Target, a DUF4864 domain-containing protein: MFAIIALGRAEEPVDTAQIIIRKQIMAFLNDDAAAAYSFASPEIQGKFRNEDLFFEMVKRTYQPVYRPGNFAFGRNKVVGDQVIQEVLITGPDGKDWTAIYQLVKQPDGTYRINGVRILQSAPGPAI

Starting minibinder: DDDENFRNPFEDEEGTIKIMIKLLKELAEKIKNNPSGKPSKEIKTIIDILKIMFEKFIEKIKKLQ

Structure prediction before any mutation:
């Protein structure tokens, strides 16, 4: 049994963040509003008390993460209980975007998505 | 991977302002295309989202003071 993989490294929060981002993107692709909402932080859930309103906000203002073509994880940074993660996305219009995710560690040790910023960027070196 | 070259967009409110501008443009288009003059469900939804985004923006500004 290889237990030392479970020891805390700076990248363990990053790995967790990437899993959560991937799951939320899959929830959007499946039009699963409840699943997508479940990955949002308590701060977001307190502001968007209606799962459908949250989902409509994402559709209207975060289109590249609602219907990504391909995506890959870019740079990241761990700042205290936060993970900031770049996601490089090909959008439905064929343009390249960078989505910057902020995840925040919860009291139970899990992470929730607390913010996303969308930037239109030049194609990354990962093509 | 260099921390000094990685900008954290959550340190300022530019991203929030851009989202609010996008929503305002969408709202203007929907109002223009609404011949009844009565707010549709879609218009009401956009307004509700804008209210939330504006409240978040104000809360963050208050924390900076």
């Amino acid at each position: 049994m290889f237990a030392i993989i479970a020891l805390g490294r700076a990248e363990e929060p990053v790995d967790t963040a990437q899993i959560i981002i991937r799951k939320q993107i899959m929830a959007f692709l499946n039009d699963d509003a409840a699943a997508a909402y479940s990955f949002a932080s308590p701060e977001i859930q307190g502001k968007f008390r209606n799962e459908d309103l949250f989902f409509e906000m994402v559709k209207r203002t975060y289109q590249p993460v609602y219907r990504p073509g391909n995506f890959a994880f870019g740079r990241n940074k761990v700042v205290g209980d936060q993970v900031i993660q770049e996601v490089l996305i090909t959008g439905p219009d064929g343009k390249d975007w960078t989505a910057i995710y902020q995840l925040v560690k919860q009291p139970d040790g899990t992470y929730r998505i607390n913010g996303v910023r969308i930037l239109q960027s030049a194609p990354g070196p990962a093509i | 991977d260099d921390d000094e070259n990685f900008r954290n967009p959550f340190e300022d409110e530019e991203g929030t302002i851009k989202i609010m501008i996008k929503l305002l443009k969408e709202l203007a288009e929907k109002i223009k295309n609404n011949p009844s003059g009565k707010p549709s469900k879609e218009i009401k939804t956009i307004i509700d989202i804008l209210k939330i985004m504006f409240e978040k923006f104000i809360e963050k500004i208050k924390k900076l003071q």

All structures and outcomes described here are computed predictions, not laboratory measurements.

## Trial 1: Gly15Lys and Lys56Arg

The starting design is the first template, the best design so far on which changes are made. In its first helix, Gly15 only grazes target Arg117; in its second, Lys56 rests against target Lys47. What do Gly15Lys and Lys56Arg do together?

Result: The variant ranks worse, and the template stays. No reliable binding pose emerges, so contacts cannot explain the loss.

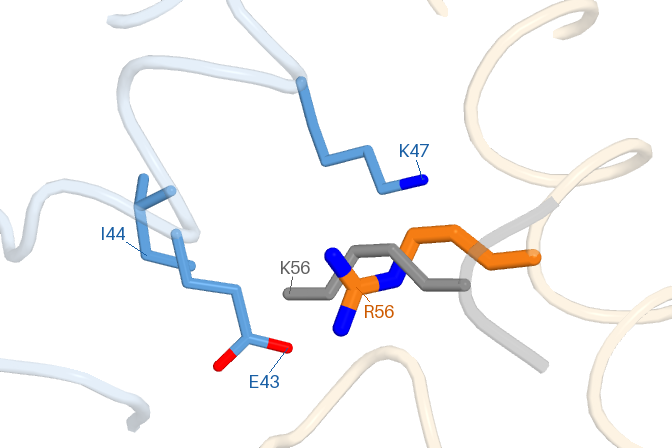
Binder Lys56Arg near target Glu43, Ile44 and Lys47, with the old side chain gray, the new one orange and target residues blue. Each close-up shows one of several predicted models, with close polar atoms joined by dashes; the text counts only contacts that most of the models share.

## Trial 2: Asp48Glu and Met53Phe

On the binder's second helix, Asp48 lies against target Leu53, while Met53 hardly reaches target Phe48. How do Asp48Glu and Met53Phe fare?

Result: A large predicted gain makes this the new template. Binder Glu48 still meets target Leu53, and binder Phe53 settles against target Met57. The pose shifts, rearranging the contacts of the binder's N-terminal loop, where Asp3 gains a salt bridge to target Arg75. The aromatic ring may fill a hydrophobic patch better than methionine, although neither change is tested alone.

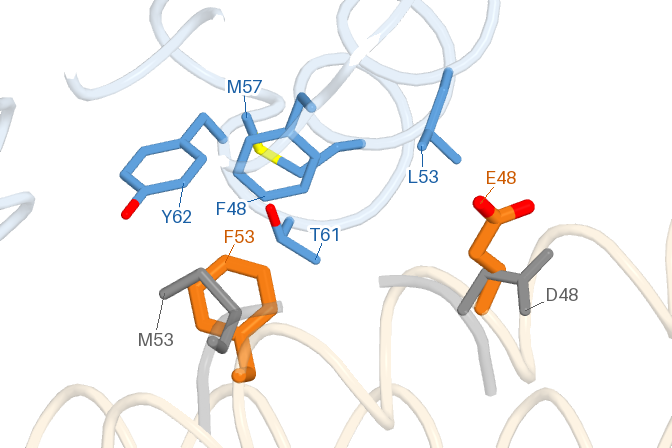
Binder Met53Phe and Asp48Glu with target Phe48, Leu53, Met57, Thr61 and Tyr62.

## Trial 3: Asn5Ile and Phe53Leu

Asn5, in the binder's loop, hydrogen-bonds to target Arg117 and touches target Leu119. Binder Phe53 contacts target Met57. What follows from Asn5Ile with Phe53Leu?

Result: The pair ranks far worse and is dropped. Binder Ile5 lies against target Arg75, Glu86 and Ile100 instead, while binder Leu53 makes no lasting contact. Losing a loop hydrogen bond and helix packing together probably accounts for the fall.

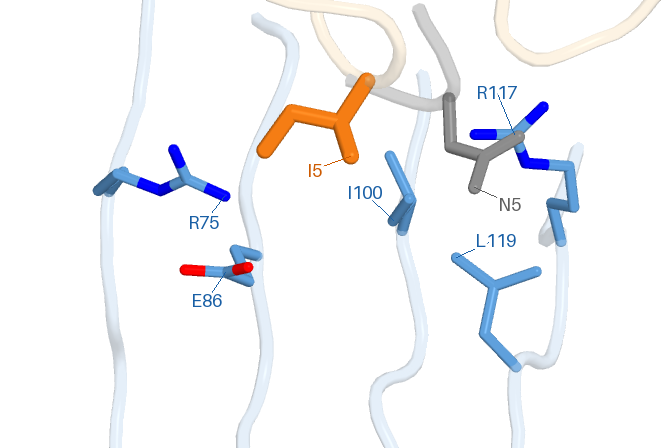
Binder Asn5Ile with target Arg75, Glu86, Ile100, Arg117 and Leu119.

## Trial 4: Phe6Met and Glu42His

The binder's loop residue Phe6 covers Arg75, Asn76, Lys77 and Ile84 on the target's strands. Glu42, on the binder's second helix, forms a salt bridge with target Arg60. What happens with Phe6Met and Glu42His?

Result: This is a predicted loss, so neither is kept. Binder Met6 no longer reaches target Lys77, and binder His42 offers target Arg60 a hydrogen bond in place of the salt bridge. Reduced coverage, weaker charge pairing or both could be responsible.

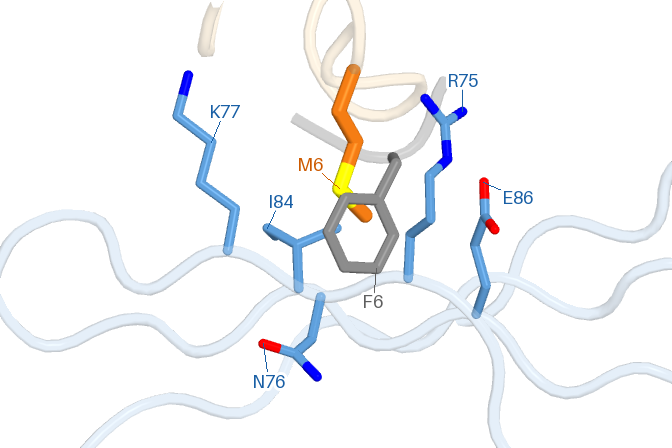
Binder Phe6Met with target Arg75, Asn76, Lys77 and Ile84, the old binder overlaid on the new pose.

## Trial 5: Phe6Lys and Phe53Glu

Binder Phe6 sits on the target's strands around Ile84, and binder Phe53 on target Met57. How does the design respond to Phe6Lys and Phe53Glu?

Result: It ranks far worse, leaving the template in place. The pose moves, binder Lys6 finds no stable partner, and binder Glu53 only brushes target Phe48. Charged groups are costly to remove from water, so they are probably poor substitutes for these packed rings.

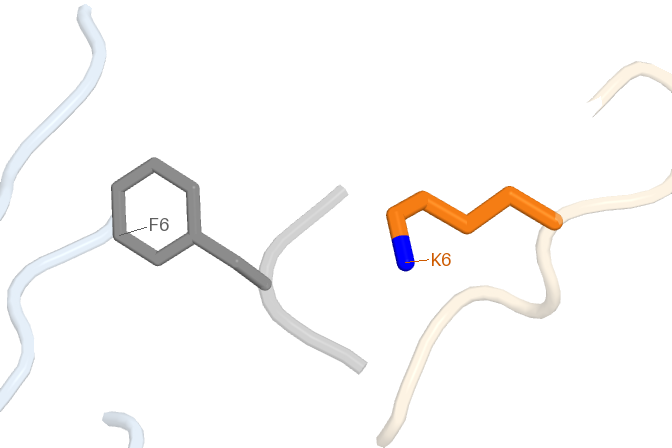
Binder Phe6Lys, with the old binder overlaid on the new pose.

## Trial 6: Lys56Met

In the current template, Lys56 on the second helix has no consistent contact with the target. What does Lys56Met do?

Result: The ranking is essentially unchanged, and the template keeps lysine. Binder Met56 reaches target Lys47, while the binder's loop gains some contacts and loses others, including the salt bridge from Asp12 to target Arg117. These effects may cancel.

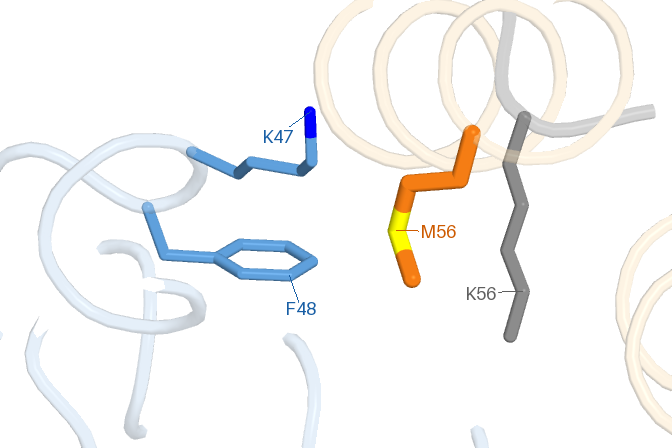
Binder Lys56Met with target Lys47 and Phe48.

## Trial 7: Asp1Ser

Asp1, at the binder's N-terminus, makes only glancing contact with target Arg75. Does Asp1Ser matter?

Result: The variant ranks about level and is not adopted. Binder Ser1 has no settled contact, though neighboring Asp2 gains a backbone hydrogen bond to target Arg75. The terminal side chain seems to contribute little.

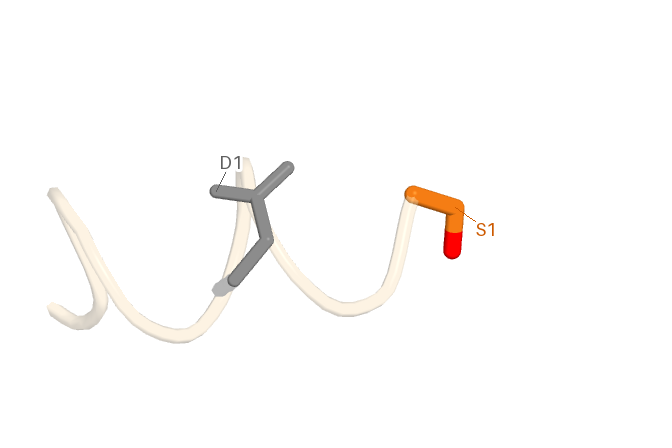
Binder Asp1Ser, with the old binder overlaid on the new pose.

## Trial 8: Leu23Ala

Leu23, on the binder's first helix, presses against target Thr61. What is the effect of Leu23Ala?

Result: The predicted loss is large, and leucine stays. Binder Ala23 falls short of the target, and Ile49 on the binder's second helix loses contact with target Leu53 and Glu56. Leucine's bulk probably both supplies direct packing and helps position the neighboring helix.

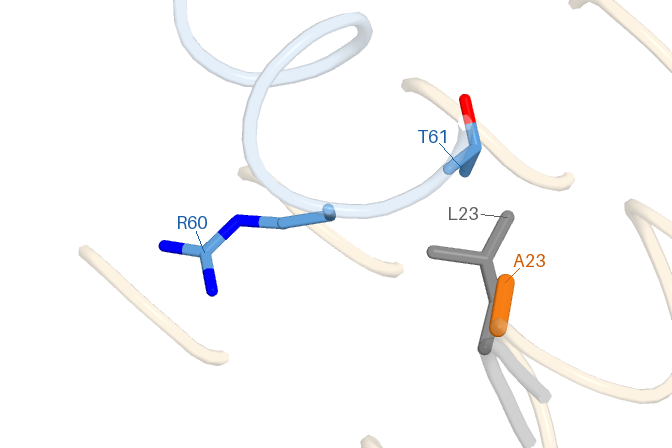
Binder Leu23Ala with target Arg60 and Thr61.

## Trial 9: Ile52Tyr

Ile52, on the binder's second helix, nestles against target Lys47 and Phe48. How does Ile52Tyr compare?

Result: It ranks far worse and is set aside. Binder Tyr52 touches the same residues, and binder Phe53 even gains contact with target Tyr62, so the contacts do not explain the loss. A large ring may fit this space less comfortably than a compact, branched side chain.

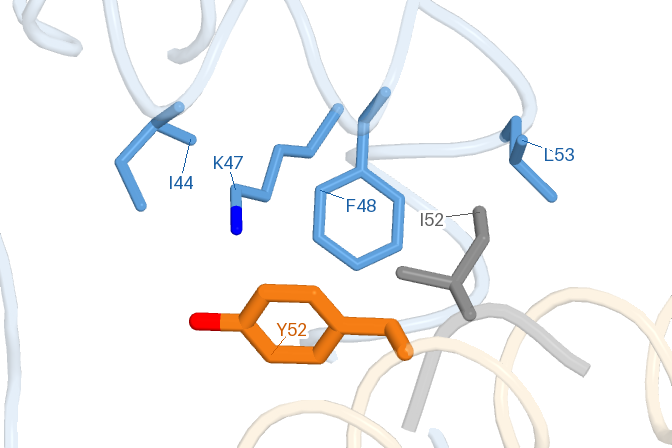
Binder Ile52Tyr with target Ile44, Lys47, Phe48 and Leu53.

## Trial 10: Phe10Glu

Phe10, in the binder's loop, leans on target Ile84 and Gln102. What comes of Phe10Glu?

Result: The change brings a predicted gain and joins the template. Binder Glu10 hydrogen-bonds to target Gln102. Nearby, binder Asn5 gains a backbone hydrogen bond to target Arg117, binder Phe6 reaches target Ile100, and binder Pro9 trades target Ile84 for Gly115. A carboxylate can accept a hydrogen bond from glutamine's amide, which may help the loop seat more favorably on the strands.

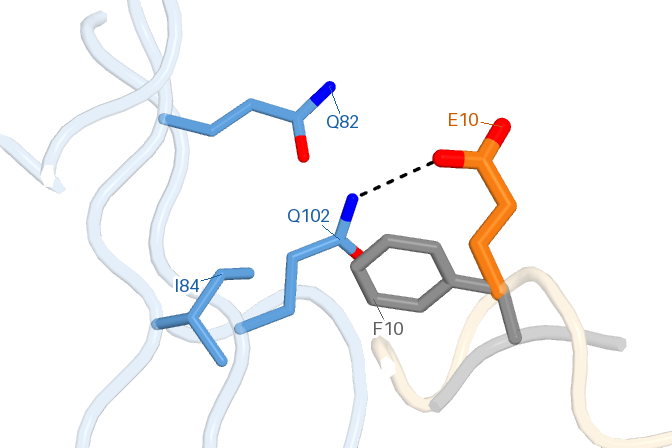
Binder Phe10Glu with target Gln82, Ile84 and Gln102.

## Trial 11: Ile46Met

Ile46, on the binder's second helix, lies alongside target Arg60. Does Ile46Met alter the ranking?

Result: There is no appreciable difference, and isoleucine remains. Binder Met46 keeps the contact, although binder Glu26 loses its salt bridge to the same arginine. Either hydrophobic side chain appears adequate here, perhaps by lying along arginine's nonpolar stem.

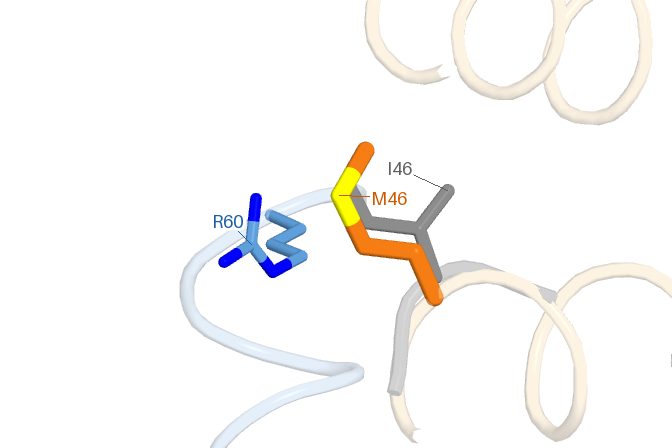
Binder Ile46Met with target Arg60.

## Trial 12: Ile52Trp

Binder Ile52 still sits against target Lys47 and Phe48. Where does Ile52Trp leave the design?

Result: With a large predicted loss, it is not carried forward. Binder Trp52 retains both partners, but the distant loop gives up its recently gained contacts with target Ile100, Gly115 and Arg117. Since tyrosine also ranks far worse here, the likely lesson is that the site has little room for a bulky ring.

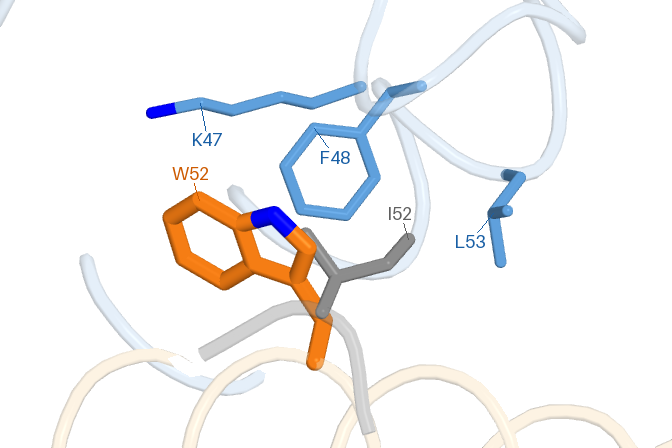
Binder Ile52Trp with target Lys47, Phe48 and Leu53.

## Trial 13: Asp12Lys and Glu48Phe

Asp12, in the binder's loop, forms a salt bridge with target Arg117, and binder Glu48 touches target Leu53. What do Asp12Lys and Glu48Phe bring?

Result: The variant ranks far worse, and the template stands. It cannot be placed on the target with confidence, so its contacts are unknown. Reversing the charge beside target Arg117 could turn attraction into repulsion, but the new phenylalanine may also contribute.

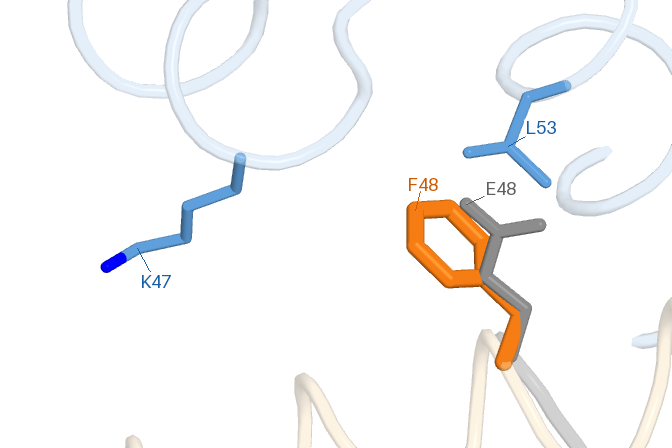
Binder Glu48Phe with target Lys47 and Leu53, the variant overlaid on the earlier design's pose.

## Trial 14: Asn5Tyr and Arg7Tyr

Binder Asn5 makes a backbone hydrogen bond to target Arg117 and touches target Leu119, while binder Arg7 holds a like charge near that arginine. How do Asn5Tyr and Arg7Tyr perform?

Result: Together they give a predicted loss and are discarded. Binder Tyr7 spreads over target Ile100, Gln102 and Arg117, but binder Tyr5 moves to target Arg75, and binder Phe6 loses target Glu86 and Ile100. Disturbing the loop may outweigh any relief from charge repulsion.

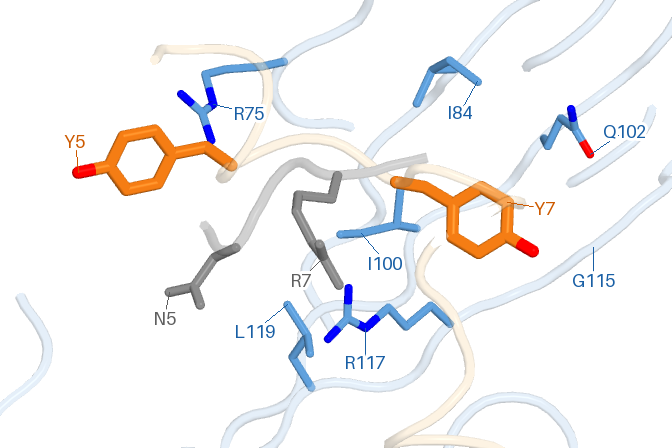
Binder Asn5Tyr and Arg7Tyr with target Arg75, Ile100, Gln102, Arg117 and Leu119.

## Trial 15: Asn5Ile

The template's Asn5 ties the loop to target Arg117 and Leu119. What does Asn5Ile do on its own?

Result: It ranks worse, so asparagine is retained. Binder Ile5 turns to target Arg75, the backbone hydrogen bond disappears, and binder Phe6 and Pro9 both lose target Ile100. Every replacement tried here ends up at target Arg75, suggesting that asparagine supports a loop shape that isoleucine and tyrosine do not. The larger loss in trial 3 hints that Phe53Leu carries its own cost, though the templates differ.

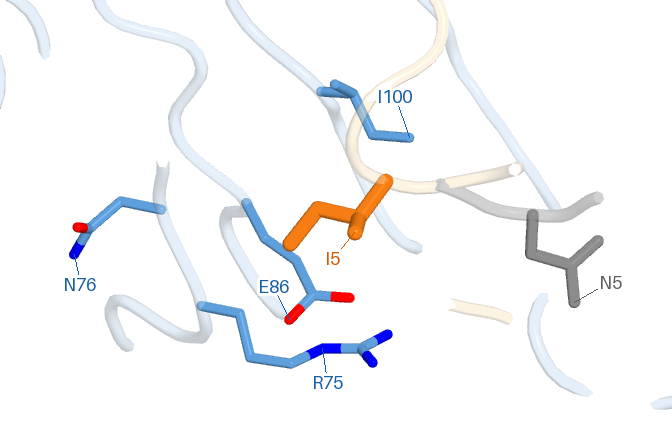
Binder Asn5Ile with target Arg75, Asn76, Glu86 and Ile100, the old binder overlaid on the new pose.

## Trial 16: Glu42Asp and Phe53Tyr

Binder Glu42 both lies against target Arg60 and pairs with its charge. Binder Phe53 now contacts target Phe48 and Met57. What is the outcome of Glu42Asp with Phe53Tyr?

Result: A predicted loss leaves the template as it is. Binder Asp42 preserves the salt bridge but not the packing, while binder Tyr53 keeps the ring's partners. The shorter acid may cover too little, or the added hydroxyl may suit a hydrophobic patch poorly; this trial cannot separate the two.

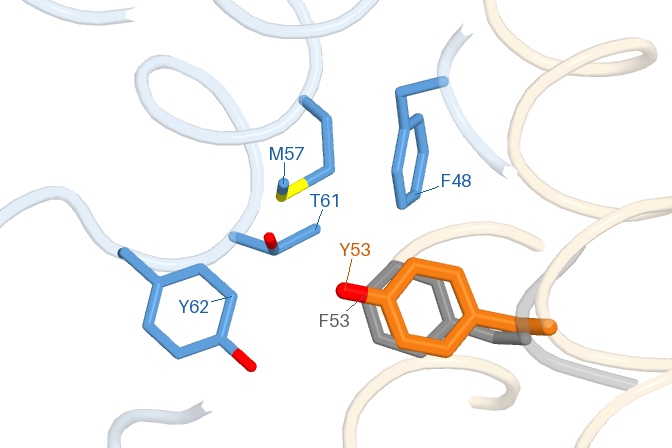
Binder Phe53Tyr with target Phe48, Met57, Thr61 and Tyr62.

## Trial 17: Glu13Val and Lys56Met

Neither Glu13 on the binder's first helix nor Lys56 on its second holds a regular contact with the target. What happens with Glu13Val and Lys56Met?

Result: The pair ranks better, and both changes enter the template. Binder Met56 rests on target Lys47 and Phe48, binder Phe53 gains target Tyr62, and binder Val13 has no persistent partner. Methionine may extend the hydrophobic patch while removing a positive charge near target Lys47. Yet Lys56Met alone is neutral on the earlier template of trial 6, so the gain may depend on Glu13Val or on the intervening Phe10Glu.

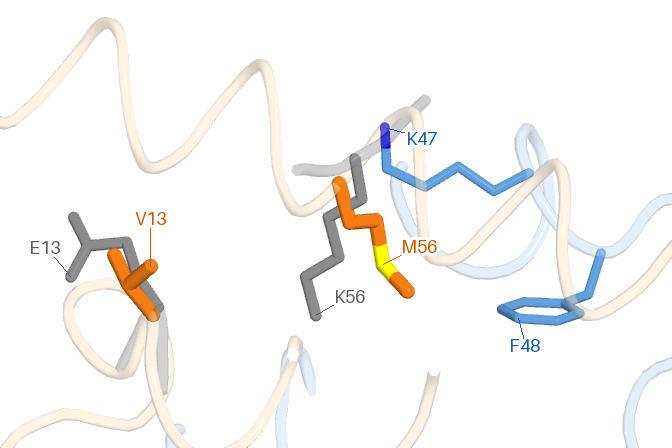
Binder Lys56Met and Glu13Val with target Lys47 and Phe48.

## The best design

The design from trial 17 is the best overall and ranks far better than the start, with a confidently predicted interface. It carries Phe10Glu, Glu13Val, Asp48Glu, Met53Phe and Lys56Met.

Its sequence: DDDENFRNPEEDVEGTIKIMIKLLKELAEKIKNNPSGKPSKEIKTIIEILKIFFEMFIEKIKKLQ

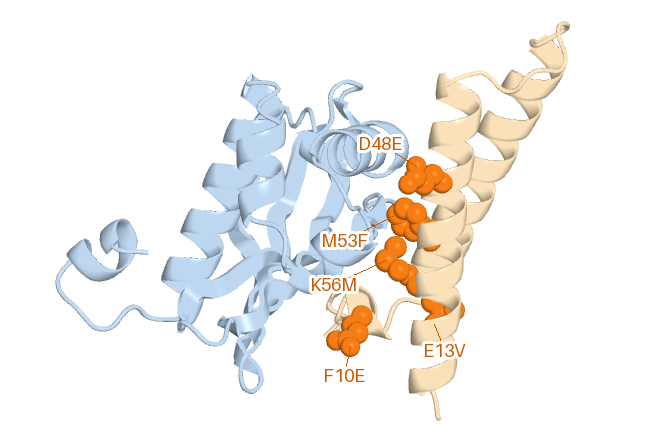
The whole final complex, with the target pale blue, the binder pale orange and side chains that differ from the start as orange spheres.

## What this target wants

Against the target's helices, the predictions favor closely fitted hydrophobic side chains. Single changes give the clearest support for binder Leu23 on target Thr61 and binder Ile52 on target Lys47 and Phe48. Paired changes point to binder Phe53 among target Phe48, Met57 and Tyr62, with binder Met56 alongside. Target Arg60 is met by the binder's acidic Glu26 and Glu42, and by either isoleucine or methionine at binder position 46.

Against the target's strands, they favor a loop that combines packing with polar pairing. Binder Phe6 and Pro9 cover the surface around target Ile100, binder Asn5 and Asp12 engage target Arg117, and binder Glu10 hydrogen-bonds to target Gln102.

In the binder, the predictions argue against alanine at position 23, large rings at 52 and hydrophobic replacements at 5. Less certainly, because these changes come in pairs, they also disfavor replacing Phe6, Phe53 or Glu42, or placing a positive charge at position 12 or 15, near target Arg117.